# Minibinder design against a Pentapetalae serine/threonine protein kinase

The target is a non-specific serine/threonine protein kinase from Pentapetalae, possibly a single domain of it.

Target sequence: MSSIAISYGENGPVFCGLKSDGSHLVTCYGSNSAIIYGTPAHFPFMGLTAGDGFVCGLLVDSNQPYCWGSSRYVQMGVPQPMIKGAEYLEISAGDYHLCGLREPLTGRLRNYSLVDCWGYNMTRSYRFDGQLQSISAGSEFNCGLFSQNRTVFCWGMKLVAG

Starting minibinder: MREIENLKLEINSIEPKKEGDREFYEAKLTATYEDDGKEKTKNYDFDVTIEGLGDYPGLSEEELFREIYENLFKFVKKELASE

A model of the two together, with the target as the first chain:
């Protein structure tokens, strides 16, 4: 298995990984029945990430996240994108949210990056000056690593009532 | 993409810094890992800016530093695997 994600949650850990045979199909092991029985048998993924009680993968065919398991805060299935047709280079889950680094438009270089996050029944998009190489979702805040200088910028999912 | 084994990331320091109006943490870390059966060491220096830190009133310094560490660990692991 290559792209291992571990979900730590109420029903003990679940380990998920992509099969090493090049199929990009997922296998999960553990006791959380929502994750185990919800595991898609035929969806190929480029990468996996996990939160509290759920796992998400980045779909090979559409470059969109797909989530399974159970969460009070993250929608299962394909989350509603901020923009129709949005595609992602990378996804990362915190315990109660998921973020995706947006793929730039084909044939264009941009001096900014976009990150979409889903959690707490909200979708938010964040814009950063510069090129993010990678993102990481944490329990309290998310971080992005800029390509040029190993500068890390961290931010929270700011929830706005109403 | 090569497999990196036994990655250990040691915090050497996490110190608050200020340059003009910009406040950040300077995090210095040492990675020790196995590559093709040989132990290797690499040092990292990250400038970490946290926007809206006051919006996390229940977050202790220990919890903050653990969150910084966990994020940096993910970045270091990815970088080493891509070398």
């Amino acid at each position: 298995m290559s792209s291992i994600a571990i979900s730590y949650g109420e029903n003990g850990p679940v380990f998920c990984g992509l099969k090493s045979d090049g199929s990009h199909l997922v296998t999960c092991y553990g006791s959380n029945s929502a994750i185990i029985y919800g595991t898609p048998a035929h969806f190929p993924f480029m990468g996996l990430t996990a939160g509290d009680g759920f796992v998400c993968g980045l779909l090979v065919d559409s470059n969109q996240p797909y989530c399974w398991g159970s969460s009070r805060y993250v929608q299962m299935g394909v989350p509603q994108p901020m923009i129709k047709g949005a595609e992602y280079l990378e996804i990362s889950a915190g315990d109660y949210h998921l973020c995706g680094l947006r793929e730039p438009l084909t044939g264009r270089l941009r001096n900014y990056s976009l990150v979409d996050c889903w959690g707490y029944n909200m979708t938010r998009s964040y814009r950063f000056d510069g090129q993010l190489q990678s993102i990481s979702a944490g329990s309290e805040f998310n971080c992005g690593l800029f390509s040029q200088n190993r500068t890390v910028f961290c931010w929270g999912m700011k929830l706005v009532a109403g | 993409m090569r497999e990196i084994e036994n990655l250990k990331l040691e915090i050497n320091s996490i110190e608050p810094k200020k340059e003009g109006d910009r406040e950040f943490y300077e995090a210095k870390l040492t990675a020790t890992y196995e590559d093709d059966g040989k132990e290797k060491t690499k040092n990292y220096d990250f400038d970490v800016t946290i926007e809206g830190l006051g919006d996390y009133p229940g977050l202790s310094e220990e919890e903050l530093f653990r969150e910084i560490y966990e994020n940096l660990f993910k970045f270091v692991k990815k970088e080493l695997a891509s070398e």

All structures and outcomes described here are computed predictions, and none has been verified by measurement.

## 1. L72K/K74Q

Modelling L72K/K74Q suggests much poorer binding than the starting design. Both positions lie on the binder's helix, where L72 grazes target V152 and K74 hydrogen-bonds to the backbone of target A137. The variant cannot be placed reliably on the target. A charge at a hydrophobic position or a shorter hydrogen-bond donor could be responsible, and the starting design stays.

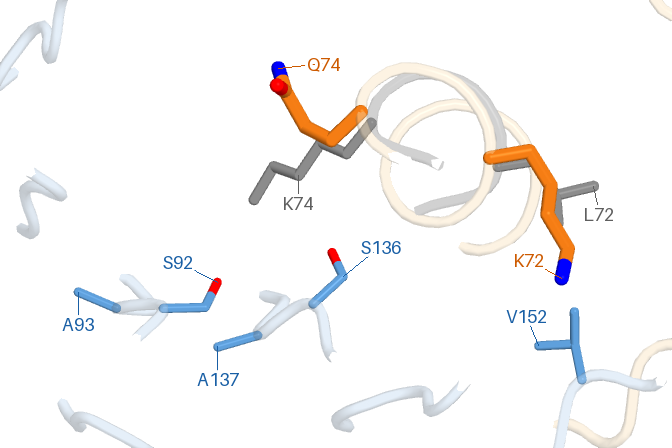
L72K/K74Q laid onto the earlier pose near target A137 and V152, with old side chains gray, new ones orange and target residues blue. Throughout, dashed lines are the polar contacts of just the one model drawn; the text follows the consensus of the predictions, so the two can differ.

## 2. V48I/E79Y

For V48I/E79Y, predicted binding is weaker than that of the best design so far. On the binder's third strand, I48 rests against target V152 just as valine does. On the helix, Y79 lies against target L145 and R150 but gives up the glutamate's salt bridge to R150. Binder E67 also loses its hydrogen bond to the backbone of target F141. The missing salt bridge is a plausible cause, though the bulkier isoleucine may contribute. Neither replacement is kept.

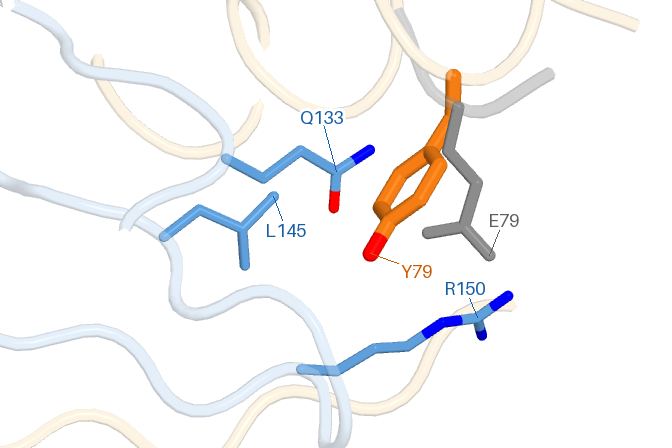
E79Y beside target Q133, L145 and R150.

## 3. Y44A/E51K

The predicted outcome of Y44A/E51K is a gain in binding. Y44, on the third strand, leans on target R150, which alanine hardly reaches. In the following loop, K51 keeps the glutamate's contact with target F153 and backbone hydrogen bond to C154, and adds a backbone bond to G156.

Nearby, binder D45 gains a backbone hydrogen bond to R150, and binder K42 no longer holds its positive charge close to that arginine. On the helix, I68 settles against target F141 and C143, while L64 leaves F141 and E67 loses its bond to S139. Longer backbone pairing and less repulsion may explain the gain, but neither replacement can be credited alone. Both are carried forward.

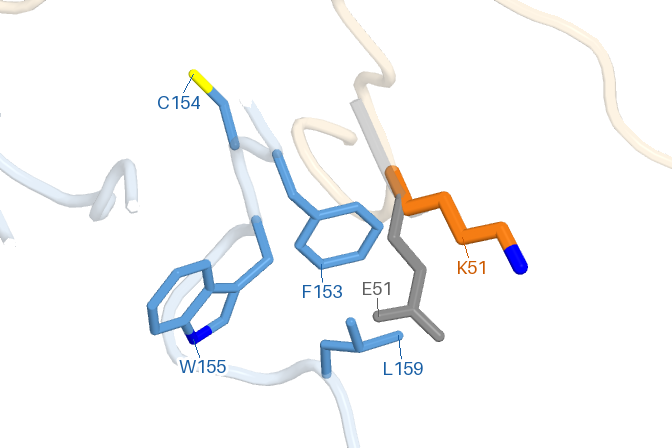
E51K with target F153, C154, W155 and L159.

## 4. V48A/G52W

With V48A/G52W, the binder is expected to bind far less strongly, and the variant is dropped. V48 sits against target V152, while G52, in the loop, only brushes target G156. No dependable complex emerges. Alanine removes hydrophobic surface from the strand, and tryptophan adds bulk where glycine allows a tight turn, so either could disrupt the fit.

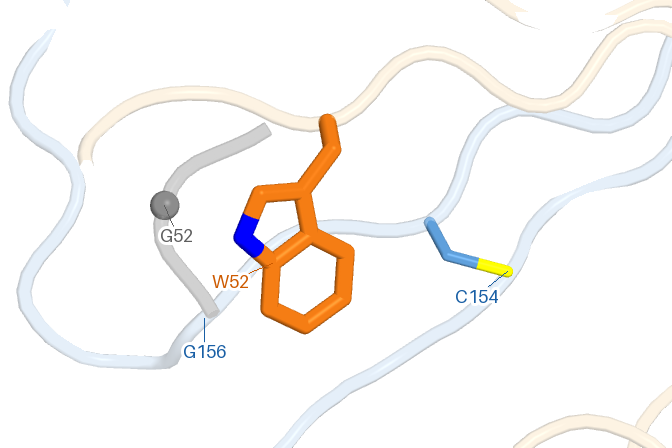
G52W laid onto the earlier pose beside target C154 and G156.

## 5. L53M/E67Y

Against L53M/E67Y, the best design so far is predicted to remain much the better binder. Loop residue L53 rests on target F141, whereas methionine makes no lasting target contact. On the helix, E67 only grazes F141 in this model, and tyrosine lies against it. The new aromatic contact apparently does not make up for losing the leucine, the carboxylate or both. Neither replacement is kept.

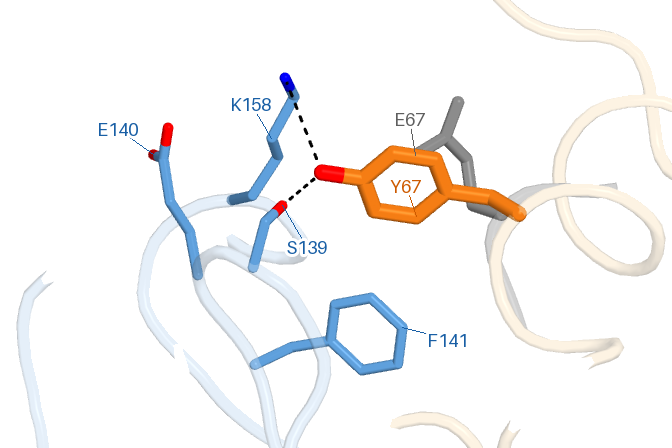
E67Y near target S139, E140, F141 and K158.

## 6. V48A

Modelling V48A alone suggests much poorer binding, so valine stays. With the side chain that meets target V152 cut back to a methyl group, the binder has no reliable placement. Valine favors a strand conformation and probably fills a hydrophobic space that alanine leaves open. This replacement is enough to account for the loss in variant 4, which leaves the effect of G52W unknown.

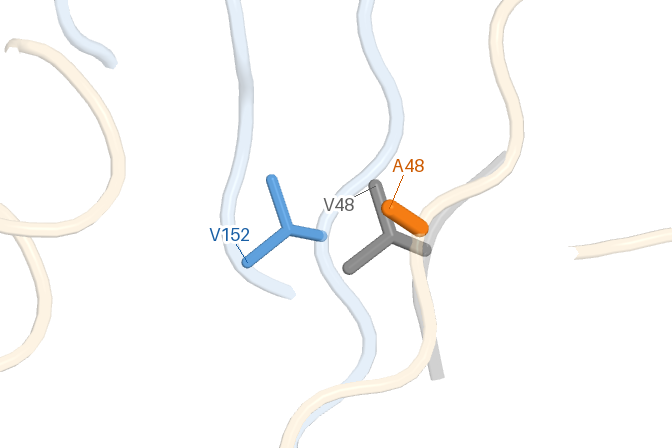
V48A opposite target V152.

## 7. A44M/D47P

For A44M/D47P, the computed result is a loss of binding relative to the best design so far. Methionine at 44 reaches target R150 no better than alanine. D47, on the same strand, makes backbone hydrogen bonds with target R150 and V152. Proline keeps the V152 bond and touches T151 but loses the R150 bond, as might be expected of a residue without a backbone NH. Binder K78 also loses its salt bridge to target E90 and bonds to the backbone of Q133 instead. The variant is set aside.

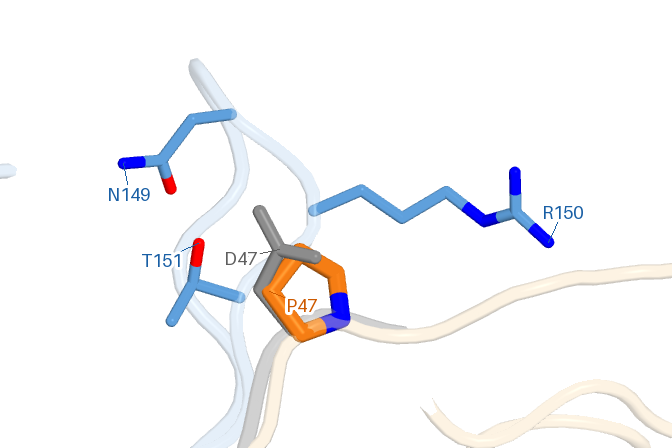
D47P beside target N149, R150 and T151.

## 8. I50V/I68D

The predicted outcome of I50V/I68D is a large loss of binding, and neither replacement is kept. I50, at the end of the strand, lightly touches target C154, while I68 on the helix covers target F141, C143 and C154. The variant has no trustworthy bound position. Burying a carboxylate against this hydrophobic patch seems the likelier problem, although the conservative I50V is not tested separately.

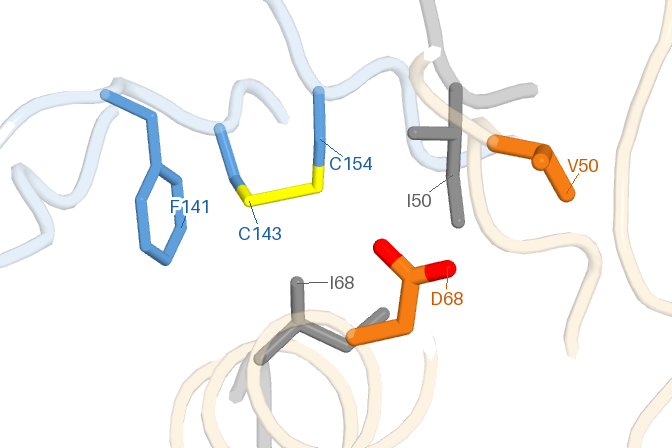
I50V/I68D laid onto the earlier pose near target F141, C143 and C154.

## 9. R22K/F75L

With R22K/F75L, the binder is expected to bind more strongly. Position 22, on the second strand, makes no lasting target contact with either side chain. On the helix, L75 keeps the phenylalanine's contacts with target S134, I135, S136, L145 and V152, but no longer reaches C143 or G144.

Binder L64 returns to target F141, E67 regains its bond to the S139 backbone, and binder E3 bonds to target S2. Meanwhile, binder I68 leaves F141 and C143, and N71 loses a bond to the S136 backbone. The smaller leucine may let the helix seat better, though R22K could act indirectly. Both replacements are carried forward.

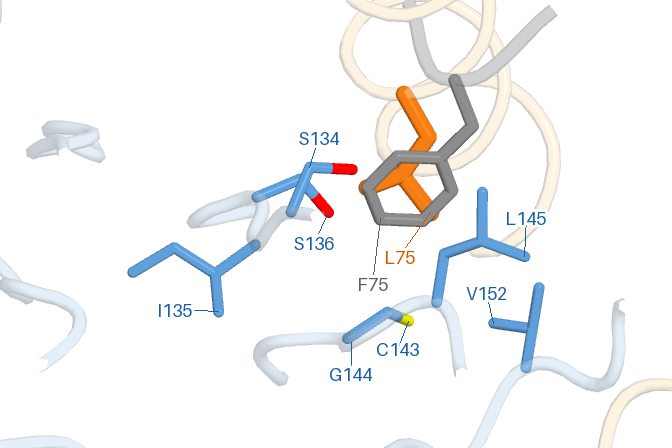
F75L among target S134, I135, S136, C143, G144, L145 and V152.

## 10. D47S/E70L

D47S/E70L is predicted to roughly match the best design so far as a binder, and is not adopted. S47 keeps the strand's backbone bond to target V152 and adds one to R150, consistent with this position working through its main chain. On the helix, E70 touches target G138 and hydrogen-bonds to S139, while leucine makes no persistent contact. Binder I68 regains the hydrophobic patch as L64 leaves it. Either the E70 contacts matter little or the changes offset each other.

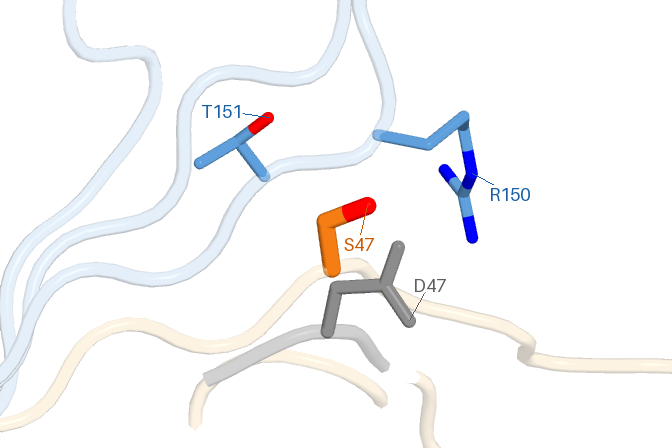
D47S next to target R150 and T151.

## 11. V48Q/E79D

Modelling V48Q/E79D suggests much poorer binding, and the variant is dropped. V48 normally meets target V152 and E79 forms a salt bridge with target R150, but this binder cannot be positioned with confidence. Glutamine brings a polar amide to a hydrophobic contact, and aspartate may be too short to reach the arginine. Their shares in the loss cannot be separated.

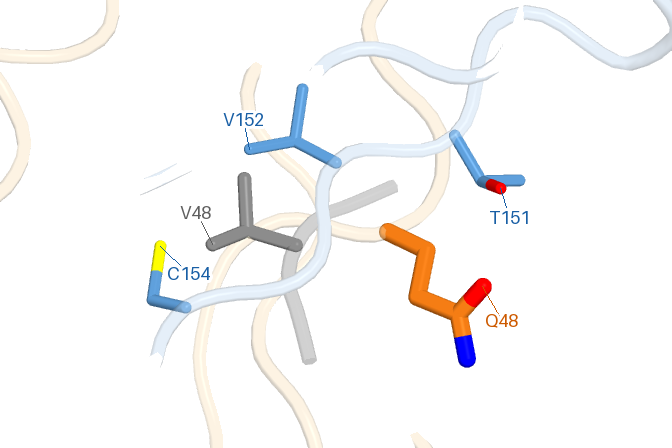
V48Q laid onto the earlier pose near target T151, V152 and C154.

## 12. K74L/L75R

For K74L/L75R, predicted binding falls far below that of the best design so far, which stays. K74 lies against target S136 and hydrogen-bonds to the backbones of A93 and A137, which a leucine side chain cannot do. L75 occupies a site lined by target I135, L145 and V152, where arginine would probably bury a charge not far from R150. No reliable complex results, and either replacement could be the cause.

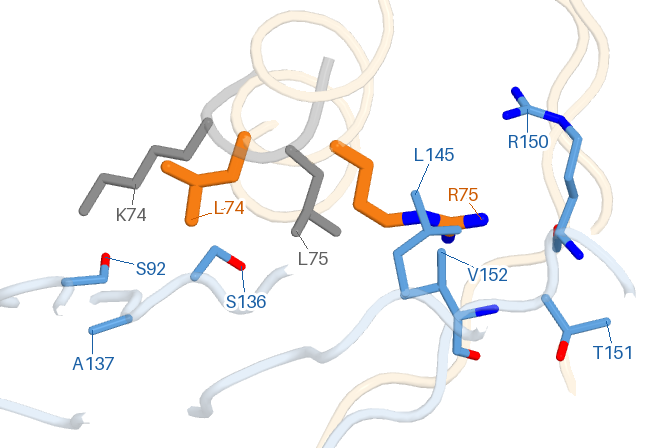
K74L/L75R laid onto the earlier pose near target S136, A137, L145, R150 and V152.

## 13. D45N/L64N

The predicted outcome of D45N/L64N is a loss of binding. On the strand, D45 hardly touches target R150, while N45 makes a backbone hydrogen bond to it. On the helix, L64 rests on target F141, and asparagine loses that contact. The binder shifts: its K51 and L53 engage target G156 and I68 meets F141, but I50 leaves C154 and Y56 loses its bond to G156. Less hydrophobic cover from position 64, or less negative charge near R150, may be responsible. Neither replacement is kept.

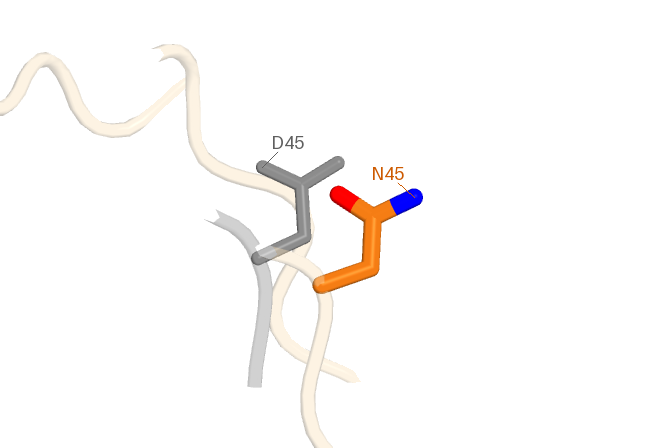
D45N, with no target residue close enough to be drawn.

## 14. F46W

With F46W, the binder is expected to bind less strongly, so phenylalanine stays. F46, on the third strand, contacts target L145, R150 and V152, and tryptophan loses V152. The strand pairing changes too: binder D47 loses its backbone bond to V152, T49 now bonds to R150, I50 meets V152, and K51 meets T151. The larger ring seems to push the strand out of register.

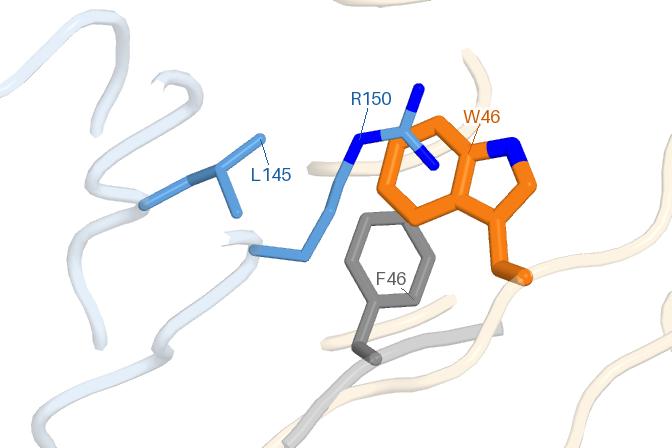
F46W beside target L145 and R150, with the old binder laid onto the new pose.

## 15. N71H

N71H is predicted to outperform the best design so far as a binder, and it is carried forward. On the helix, N71 touches and hydrogen-bonds to target S136 and C143. Histidine keeps the S136 bond, replaces the C143 backbone bond with bonds to the S136 and F141 backbones, and extends its contact to A137, F141 and N142. Binder L59 also reaches target E140, while E70 loses its G138 contact and a bond to S139. The imidazole probably fills this site more fully while still satisfying its polar groups.

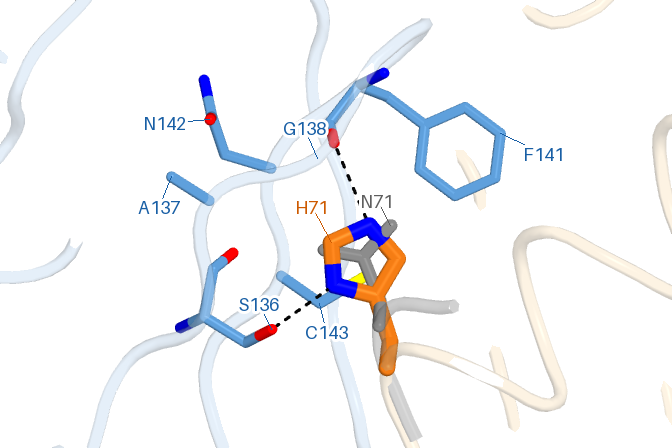
N71H among target S136, A137, G138, F141, N142 and C143.

## 16. E67A

Modelling E67A suggests much poorer binding, so glutamate stays. E67 reaches from the helix to lie along target S139, E140 and F141 and hydrogen-bond to their backbone, whereas alanine makes no lasting contact. The loop's backbone NH groups likely cradle the carboxylate, outweighing any repulsion from E140. This also fits the loss in variant 5, where tyrosine takes the glutamate's place.

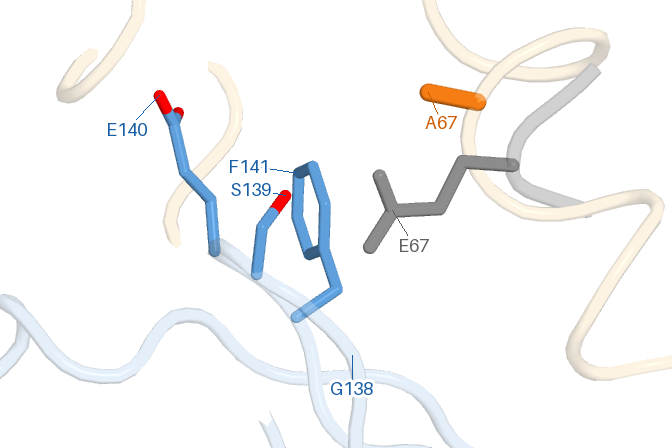
E67A beside target G138, S139, E140 and F141.

## The resulting design

The best design overall is variant 15, which carries R22K/Y44A/E51K/N71H/F75L. It is predicted to bind far better than the starting design, with a confidently modelled interface.

Final sequence: MREIENLKLEINSIEPKKEGDKEFYEAKLTATYEDDGKEKTKNADFDVTIKGLGDYPGLSEEELFREIYEHLFKLVKKELASE

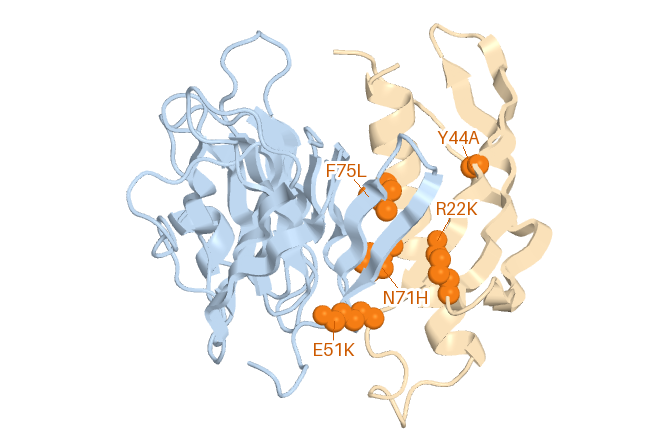
The final complex, with the target pale blue, the binder pale orange and the side chains that differ from the start as orange spheres.

## What the target wants from a binder

The predictions favor a strand that pairs with the backbone of target R150, V152 and C154 through binder positions 47, 49 and 51. Alongside it, they favor phenylalanine over tryptophan at 46, and valine at 48, against the hydrophobic surface around target V152. Position 44 does not appear to need a large side chain.

On the helix, the best-supported choices are glutamate at 67 for the backbone of the target's S139–F141 loop and histidine at 71 between target S136 and C143. Evidence from paired replacements also favors leucine at 75, hydrophobic side chains at 53, 64 and 68 around target F141, and K74 near the target's A137 backbone. Binder K78 and E79 supply salt bridges to target E90 and R150.

The predictions argue most directly against shrinking V48, enlarging F46 or removing the E67 carboxylate. With less certainty, they also disfavor proline in the pairing strand, charges at 68, 72 or 75, and replacing E79.